The target is the 30S ribosome-binding factor RbfA from Helicobacter.

Target sequence: MRDRTKILQARKEAFLLEIISGAMTNLDDDRLNTLEIIAVKCSKGKHDAKIFVNASDITKQEQTQILNAFNKAKHLLKEYVLSATSWYHSPNFTLVFDDSLQIQNRLDDIFKQIHAKDSKGN

Starting minibinder: PPMSPRERARRRAEILAARRLLKKKIAKFKRVLAEYRRAKADGDADPEEAAELKRLLKRYYNLFKRFVAKYPEDPVIKEMLKDILKELEKILAE

Predicted complex (target, then binder):
Amino acid sequence: MRDRTKILQARKEAFLLEIISGAMTNLDDDRLNTLEIIAVKCSKGKHDAKIFVNASDITKQEQTQILNAFNKAKHLLKEYVLSATSWYHSPNFTLVFDDSLQIQNRLDDIFKQIHAKDSKGN
Amino acid sequence: PPMSPRERARRRAEILAARRLLKKKIAKFKRVLAEYRRAKADGDADPEEAAELKRLLKRYYNLFKRFVAKYPEDPVIKEMLKDILKELEKILAE
Repeated sequence: MRDRTKILQARKEAFLLEIISGAMTNLDDDRLNTLEIIAVKCSKGKHDAKIFVNASDITKQEQTQILNAFNKAKHLLKEYVLSATSWYHSPNFTLVFDDSLQIQNRLDDIFKQIHAKDSKGN
Repeated sequence: PPMSPRERARRRAEILAARRLLKKKIAKFKRVLAEYRRAKADGDADPEEAAELKRLLKRYYNLFKRFVAKYPEDPVIKEMLKDILKELEKILAE
């Protein structure tokens, strides 16, 4: 039972990650639409979801500006989620800045692998 | 195994929408790039202005890589971004 609950939660969070990434990319504000969304984590059965963004190229001053812009755009994000999911309620979203170097190194490695395949396999 | 006709139509529509969105992002990126180049060329410009613009250019670089990765079957998206990615790699190495 608990393992199935974790699987369903992970599927919900993966689904939200795709929905939120699409919604954010469609915003007009480049402070928001260039953000890399790493993960979305929901509280249990609940009202809150955290949107983890890659902050390795974002200063603390810029994080404050992004939070202000996000708070102004938050209701558009909720409307998008309700439209895309048919849920009765959208979670309340907050941004969490993640400045881990490991995330950037993995992206570079994946892109190098795509380039290597294009050189060999095309 | 091939997609159904309905699935192919949905994917095609998604790609066309992504191309339109990418055109908008490229237009905004070019304005940021021009601002960055003006800030670098201006001897009186605040060095922090150029640094801020360079960080935004890095975020555009990663965004464009995500577009290519998401739509690998579309040669138009690849072609739209080919020279931009090369230019950004040079700028970000400076």

Every structure and every effect on binding described here is computed rather than measured.

## Mutant 1: L21A and K25Q

With L21A and K25Q in the binder's first helix, computed binding goes far down, so the starting design remains the template, the best design so far. Binder Leu21 rests against target Thr25 and Asn26, while binder Lys25 hydrogen-bonds to the Thr25 backbone and lies along target Asn33. The mutant cannot be placed reliably on the target. Shortening both side chains probably undermines this patch, but their effects cannot be separated.

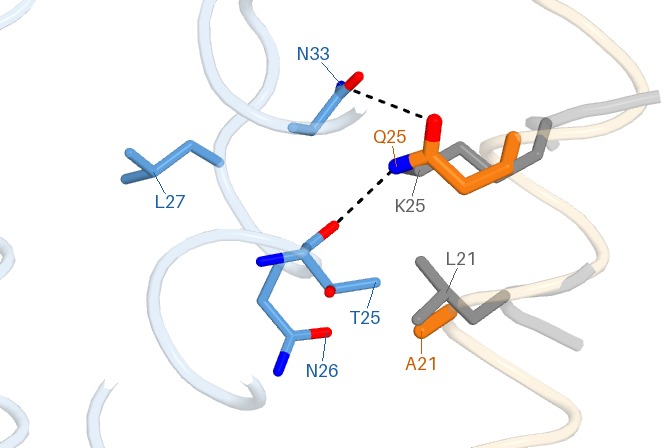
L21A and K25Q beside target Thr25, Asn26 and Asn33, with old side chains in gray, new ones in orange and target residues in blue. Here and below, any dashes link polar atoms that lie close in one sampled model; the text counts only contacts that most of the models share.

## Mutant 2: K70F

K70F, in the second helix, is disfavored by the calculation. Binder Lys70 has no regular partner in the template, whereas the phenylalanine lies against target Ile103, Arg106 and Leu107. The binder also shifts: its Lys28 loses a hydrogen bond to the backbone of target Asp28, and its Arg55 leaves target Thr59. The new hydrophobic contact apparently does not repay what the movement costs.

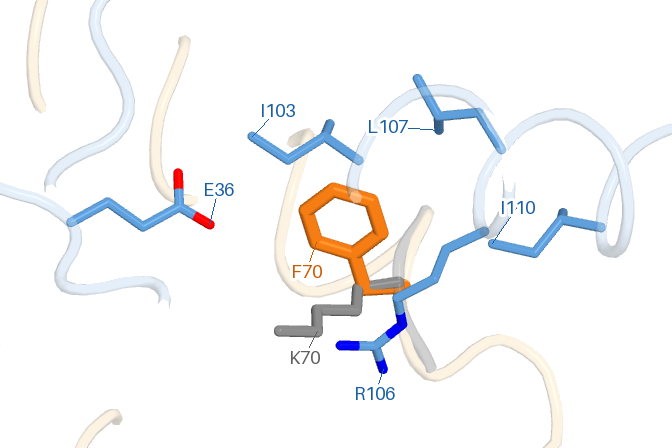
K70F with target Ile103, Arg106 and Leu107, the old binder overlaid on the new pose.

## Mutant 3: L21I

The first-helix swap L21I makes a poorer predicted binder. Leucine touches both Thr25 and Asn26 of the target, while isoleucine keeps only Asn26. The two side chains are alike in size and hydrophobicity, so shape is the likely cause: isoleucine branches closer to the backbone and seems to cover this part of the target helix less well.

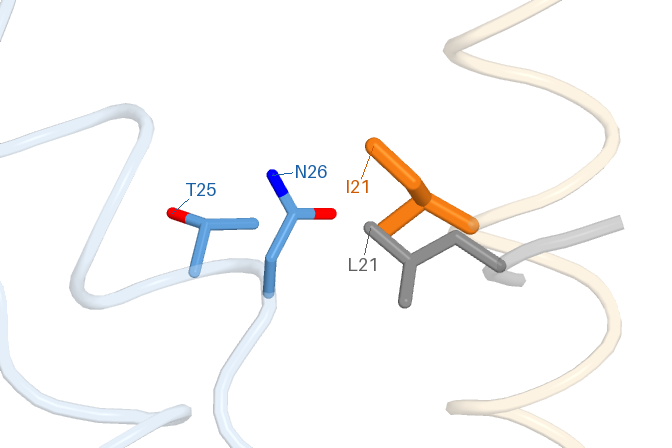
L21I next to target Thr25 and Asn26.

## Mutant 4: L56V

The modelled interface deteriorates with L56V in the second helix. Binder Leu56 only grazes target Asp30 and Thr34, yet with valine there is no dependable binding position. Such light contact hardly explains the result. Valine is shorter and less suited to helices, and either property might matter.

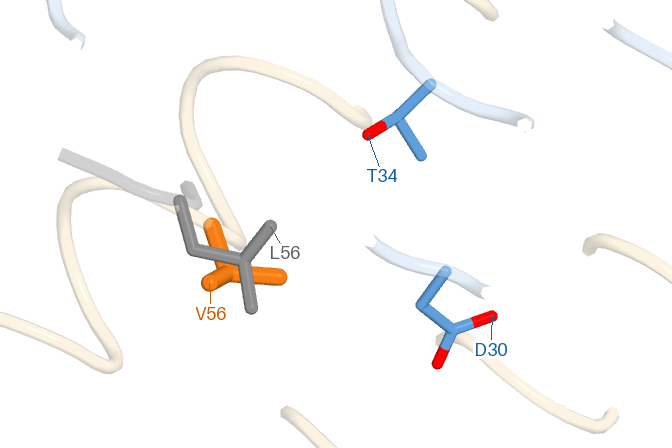
L56V near target Asp30 and Thr34.

## Mutant 5: K25E and K58H

Combining K25E in the first helix with K58H in the second sends computed binding sharply down. In the template, binder Lys25 donates a hydrogen bond to the backbone of target Thr25, and binder Lys58 forms a salt bridge with target Asp57. The mutant's placement is uncertain. Glutamate cannot donate that hydrogen bond and histidine is mostly uncharged, so either swap could be responsible.

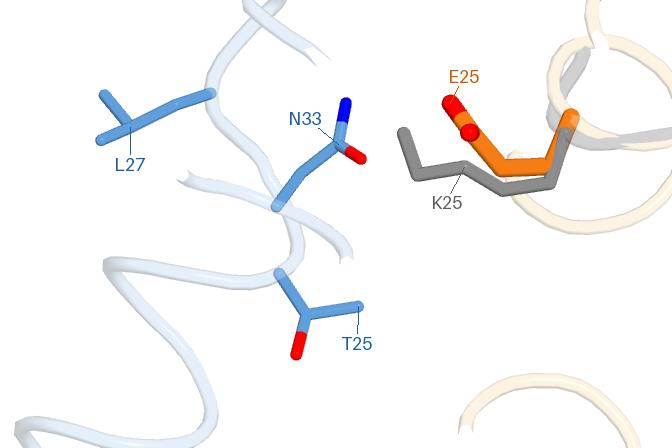
K25E with target Thr25, Leu27 and Asn33, the mutant overlaid on the template's pose.

## Mutant 6: E52S

Computed binding goes up with E52S in the second helix. Binder Glu52 sits close to target Glu62, bringing like charges together. The small, neutral serine only brushes Glu62, so the gain probably comes from relieving repulsion. This mutant becomes the template.

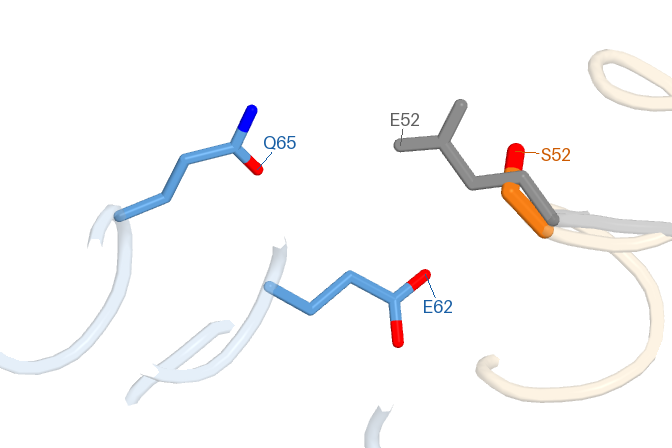
E52S beside target Glu62 and Gln65.

## Mutant 7: K25N

K25N leaves computed binding about level and is not carried forward. Like lysine, asparagine hydrogen-bonds to the backbone of target Thr25, and it replaces packing against target Asn33 with a hydrogen bond. Nearby, binder Lys28 moves its backbone hydrogen bond from target Asp28 to Leu27, and binder Leu56 settles against target Asp30. A neutral hydrogen-bond donor can apparently stand in for lysine here.

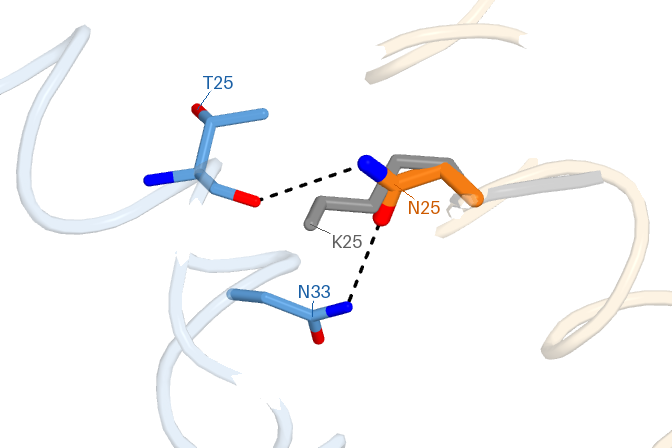
K25N with target Thr25 and Asn33, the old binder overlaid on the new pose.

## Mutant 8: R20E and K28Q

The first-helix pair R20E and K28Q is favored by the calculation. Binder position 20 makes no lasting contact with either side chain. At position 28, glutamine keeps lysine's hydrogen bond to the backbone of target Asp28 and adds one to target Asn33, as suits an amide that can both donate and accept. Binder Leu56 also comes to rest on target Asp30. The contacts point toward K28Q, but neither swap is tested alone, and both enter the template.

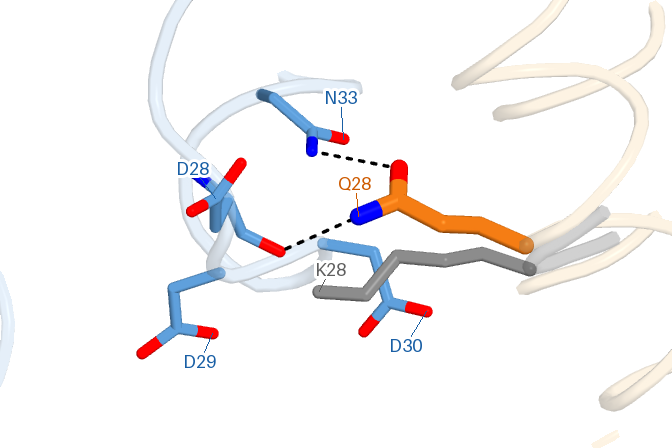
K28Q among target Asp28, Asp30 and Asn33.

## Mutant 9: R55K and L56F

R55K and L56F, neighbors in the second helix, give a much poorer predicted binder. In the template, binder Arg55 lies against target Thr59 and forms a salt bridge with target Glu62, while binder Leu56 touches target Asp30. No reliable complex emerges for the mutant. Lysine keeps the charge but lacks arginine's reach and broad guanidinium group, and phenylalanine may crowd the site; either could contribute.

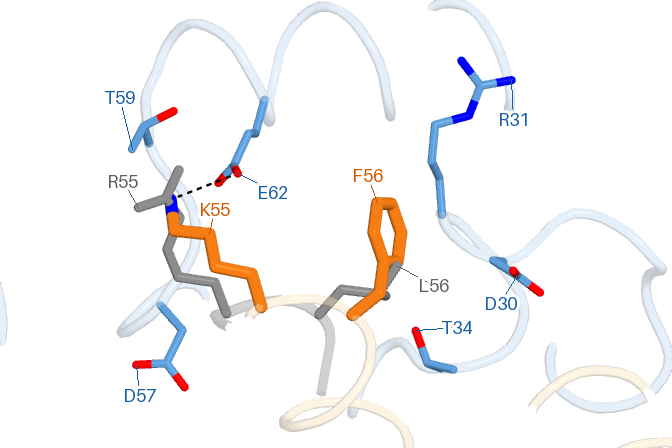
R55K and L56F with target Asp30, Thr34, Thr59 and Glu62.

## Mutant 10: R66E and K70G

The modelled interface deteriorates severely with R66E and K70G, farther along the second helix. In the current template, binder Arg66 lies against target Glu36 and binder Lys70 forms a salt bridge with target Glu18. The mutant has no well-defined position on the target. Plausibly Glu66 repels Glu36, while glycine removes the salt bridge and loosens the helix, though the share of each is unknown.

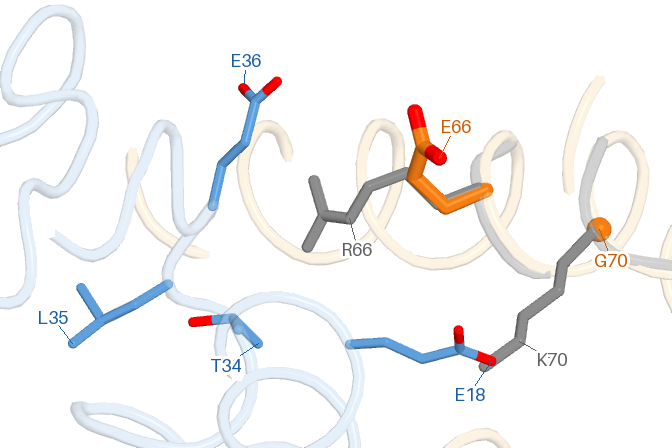
R66E and K70G with target Glu18 and Glu36, the mutant overlaid on the template's pose.

## Mutant 11: R55K and L63M

Pairing R55K with L63M, also in the second helix, is strongly disfavored by the calculation. Binder Arg55 engages target Thr59 and Glu62, whereas binder Leu63 only skims target Thr25, Asn33 and Thr34. The mutant's placement is too uncertain to read new contacts. Because mutant 9 shares R55K, suspicion falls on the lysine, but the methionine is not cleared.

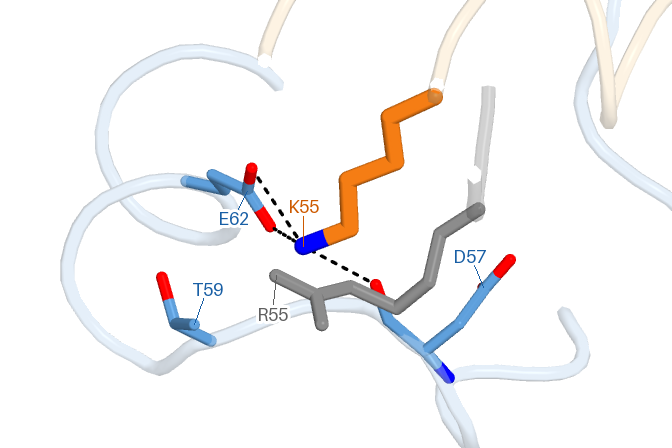
R55K near target Asp57, Thr59 and Glu62.

## Mutant 12: E14A and K25Y

With E14A and K25Y in the first helix, computed binding goes steeply down. Alanine removes a negative charge near target Glu18, which would be expected to help. Tyrosine still lies against target Thr25 and Asn33, but trades lysine's hydrogen bonds to the Thr25 and Leu27 backbone for one to the Asn33 backbone.

The binder shifts, gaining a salt bridge from its Lys24 to target Asp28 and contact between its Leu63 and target Thr34. Meanwhile binder Leu21, Gln28 and Tyr60 lose contacts with target Asn26, Asp28 and Asp30, respectively. Displacement by the bulky ring is a plausible cause, although the swaps are not separated.

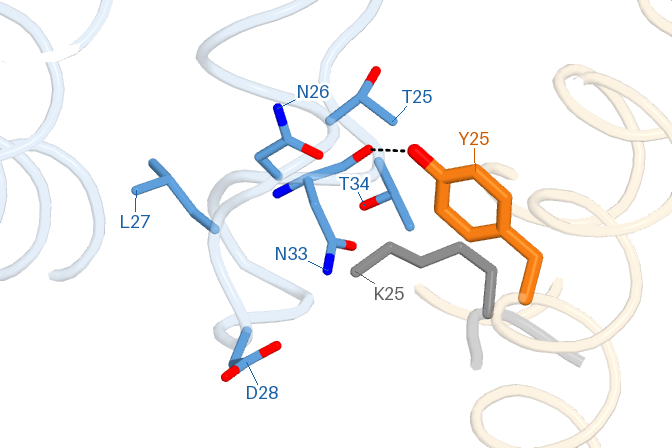
K25Y with target Thr25, Leu27, Asn33 and Thr34.

## Mutant 13: R55N

On its own, R55N yields a far poorer predicted binder. Arginine's contact with target Thr59 and salt bridge to target Glu62 give way to a complex with no trustworthy arrangement. Asparagine is neutral and probably too short to span the gap, so polarity alone seems insufficient here.

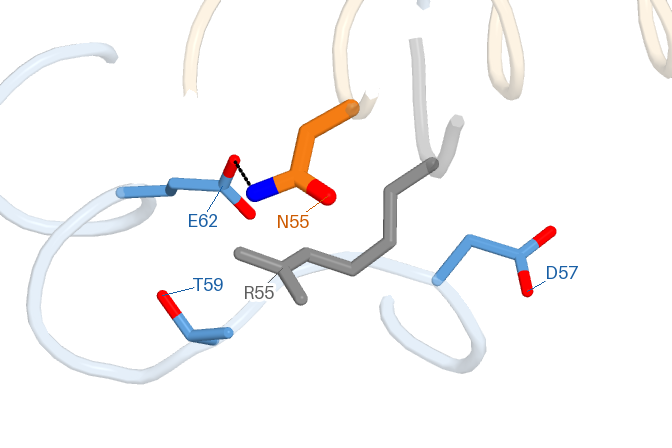
R55N near target Asp57, Thr59 and Glu62.

## Mutant 14: R55W

The calculation heavily disfavors R55W. The mutant finds no convincing fit to replace arginine's hold on target Thr59 and Glu62. Tryptophan offers ample surface but no positive charge. Taken with the asparagine and lysine mutants, this suggests that the site calls for arginine's combination of length, charge and hydrogen-bond geometry.

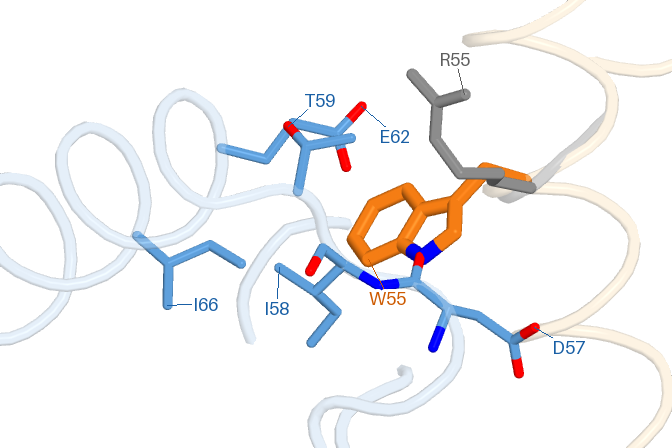
R55W with target Ile58, Thr59 and Glu62, the mutant overlaid on the template's pose.

## Mutant 15: K25R

The modelled interface improves with K25R. Binder Lys25 hydrogen-bonds to the backbone of target Thr25 and Leu27. Arginine keeps these bonds, adds one to the backbone of target Asn26 and stays against target Asn33, though it no longer packs against Thr25. Its guanidinium group seems well suited to the carbonyls exposed where the target helix turns into a loop. K25R joins the template.

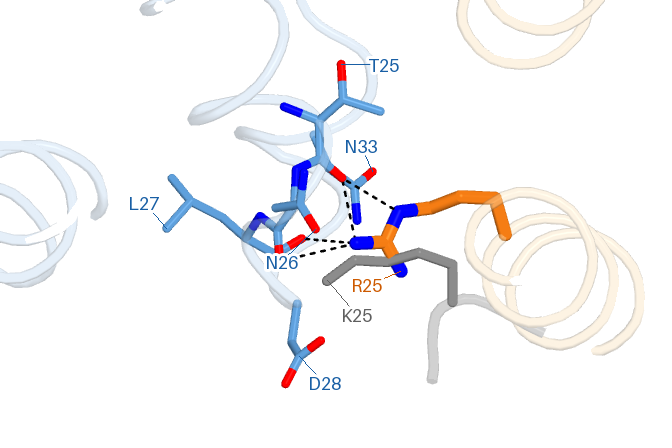
K25R beside target Thr25, Asn26, Leu27 and Asn33.

## Mutant 16: L21V and R25K

Computed binding goes down when L21V accompanies the reversal R25K. Valine makes only glancing contact with target Thr25 and Asn26, where leucine sits snugly. Lysine bonds to the backbone of target Thr25 but drops Asn26 and Leu27, and binder Arg66 loses a hydrogen bond to the backbone of target Thr34. Mutants 3 and 15 suggest that both swaps may contribute.

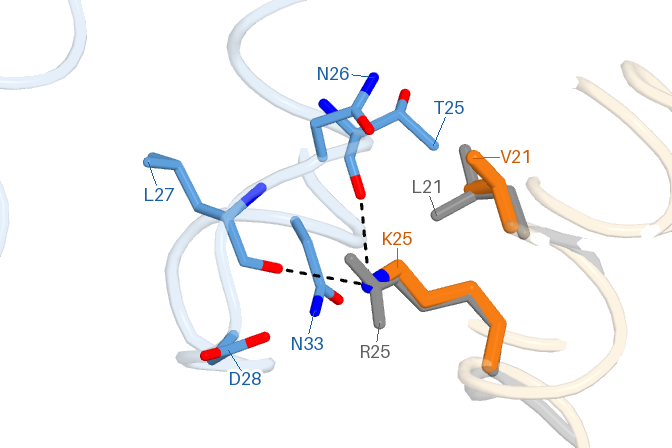
L21V and R25K with target Thr25, Asn26, Leu27 and Asn33.

## Mutant 17: L56K

L56K in the second helix is about neutral in the calculation, so the template keeps leucine. Lysine preserves the packing against target Asp30 and adds a salt bridge to it. The cost of stripping water from the charges and fixing a flexible side chain may cancel that attraction.

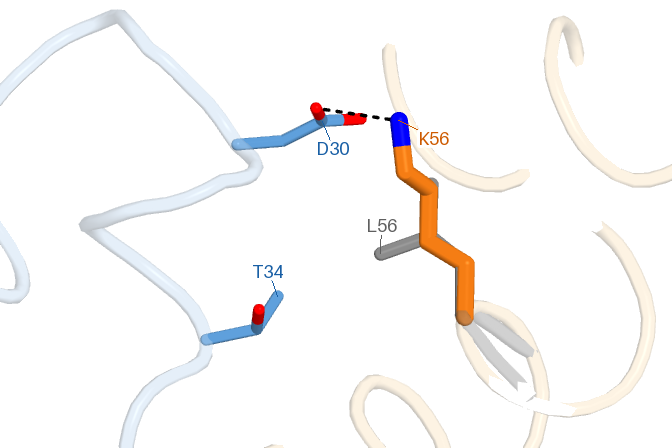
L56K next to target Asp30 and Thr34.

## Mutant 18: E14N and R25S

Together, the first-helix swaps E14N and R25S make a much poorer predicted binder. In the template, binder Glu14 lies near the like charge of target Glu18, and binder Arg25 grips the target backbone from Thr25 to Leu27. The mutant cannot be positioned with confidence. Serine is probably too short to take over those bonds, but an effect of E14N cannot be excluded.

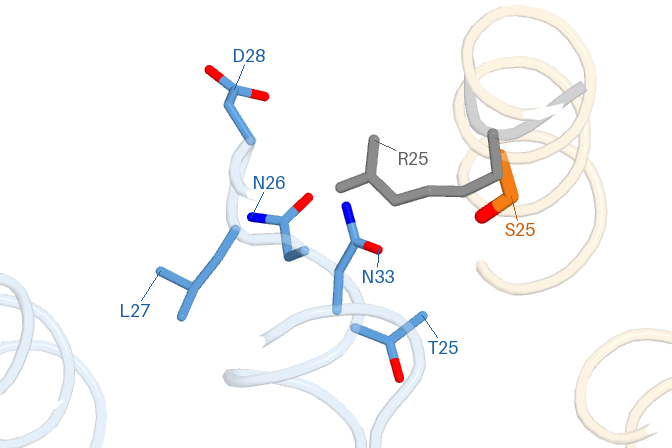
R25S with target Thr25, Asn26, Leu27 and Asn33.

## The best design

Mutant 15, carrying R20E, K25R, K28Q and E52S, is the best of the series. It is a far better predicted binder than the starting design, and its interface is modelled with confidence.

Final sequence: PPMSPRERARRRAEILAARELLKKRIAQFKRVLAEYRRAKADGDADPEEAASLKRLLKRYYNLFKRFVAKYPEDPVIKEMLKDILKELEKILAE

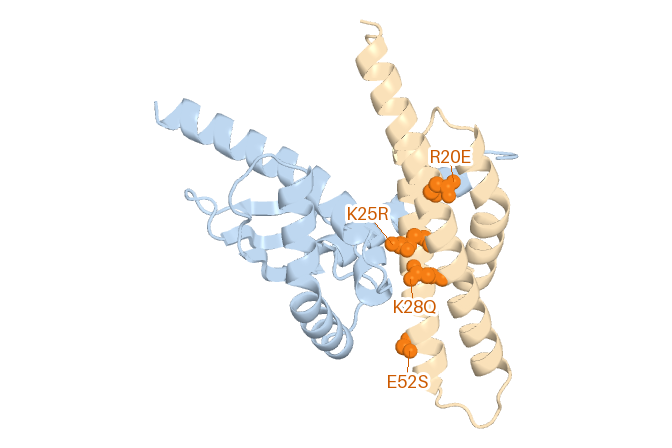
The final complex, with the target in pale blue, the binder in pale orange and the side chains that differ from the start as orange spheres.

## What RbfA wants from a binder

On the binder's first helix, the predictions favor hydrogen-bond donors facing the target backbone from Thr25 to Asp28. Arginine does best at binder position 25, with lysine and asparagine behind it. Position 21 prefers leucine, resting on target Thr25 and Asn26. Glutamine at position 28 links target Asp28 and Asn33, although its predicted benefit is seen only together with R20E.

On the second helix, the predictions favor long, positive side chains facing the target's acidic residues. The clearest case is binder Arg55 against target Thr59 and Glu62, since every mutant lacking it fares far worse. Binder Arg66 and Lys70 pair with target Glu36 and Glu18, and binder Lys58 lies against target Asp57, though these are tested only in double swaps. Position 52 does better with serine than with glutamate, and position 56 accepts leucine or lysine. Binder Arg59, Tyr60 and Phe67 also make contact, at target Asp57, Asp30 and Thr25 respectively, but are never varied.

The calculation disfavors beta-branched side chains at binder positions 21 and 56. It also disfavors the mutants with a new aromatic ring at position 25 or 70, which gain contacts but shift the binder and lose others. Even an added salt bridge, as at position 56, need not raise computed binding. The predicted gains accompany relief of charge repulsion near target Glu62 and extra hydrogen bonds that leave the binder seated where it is.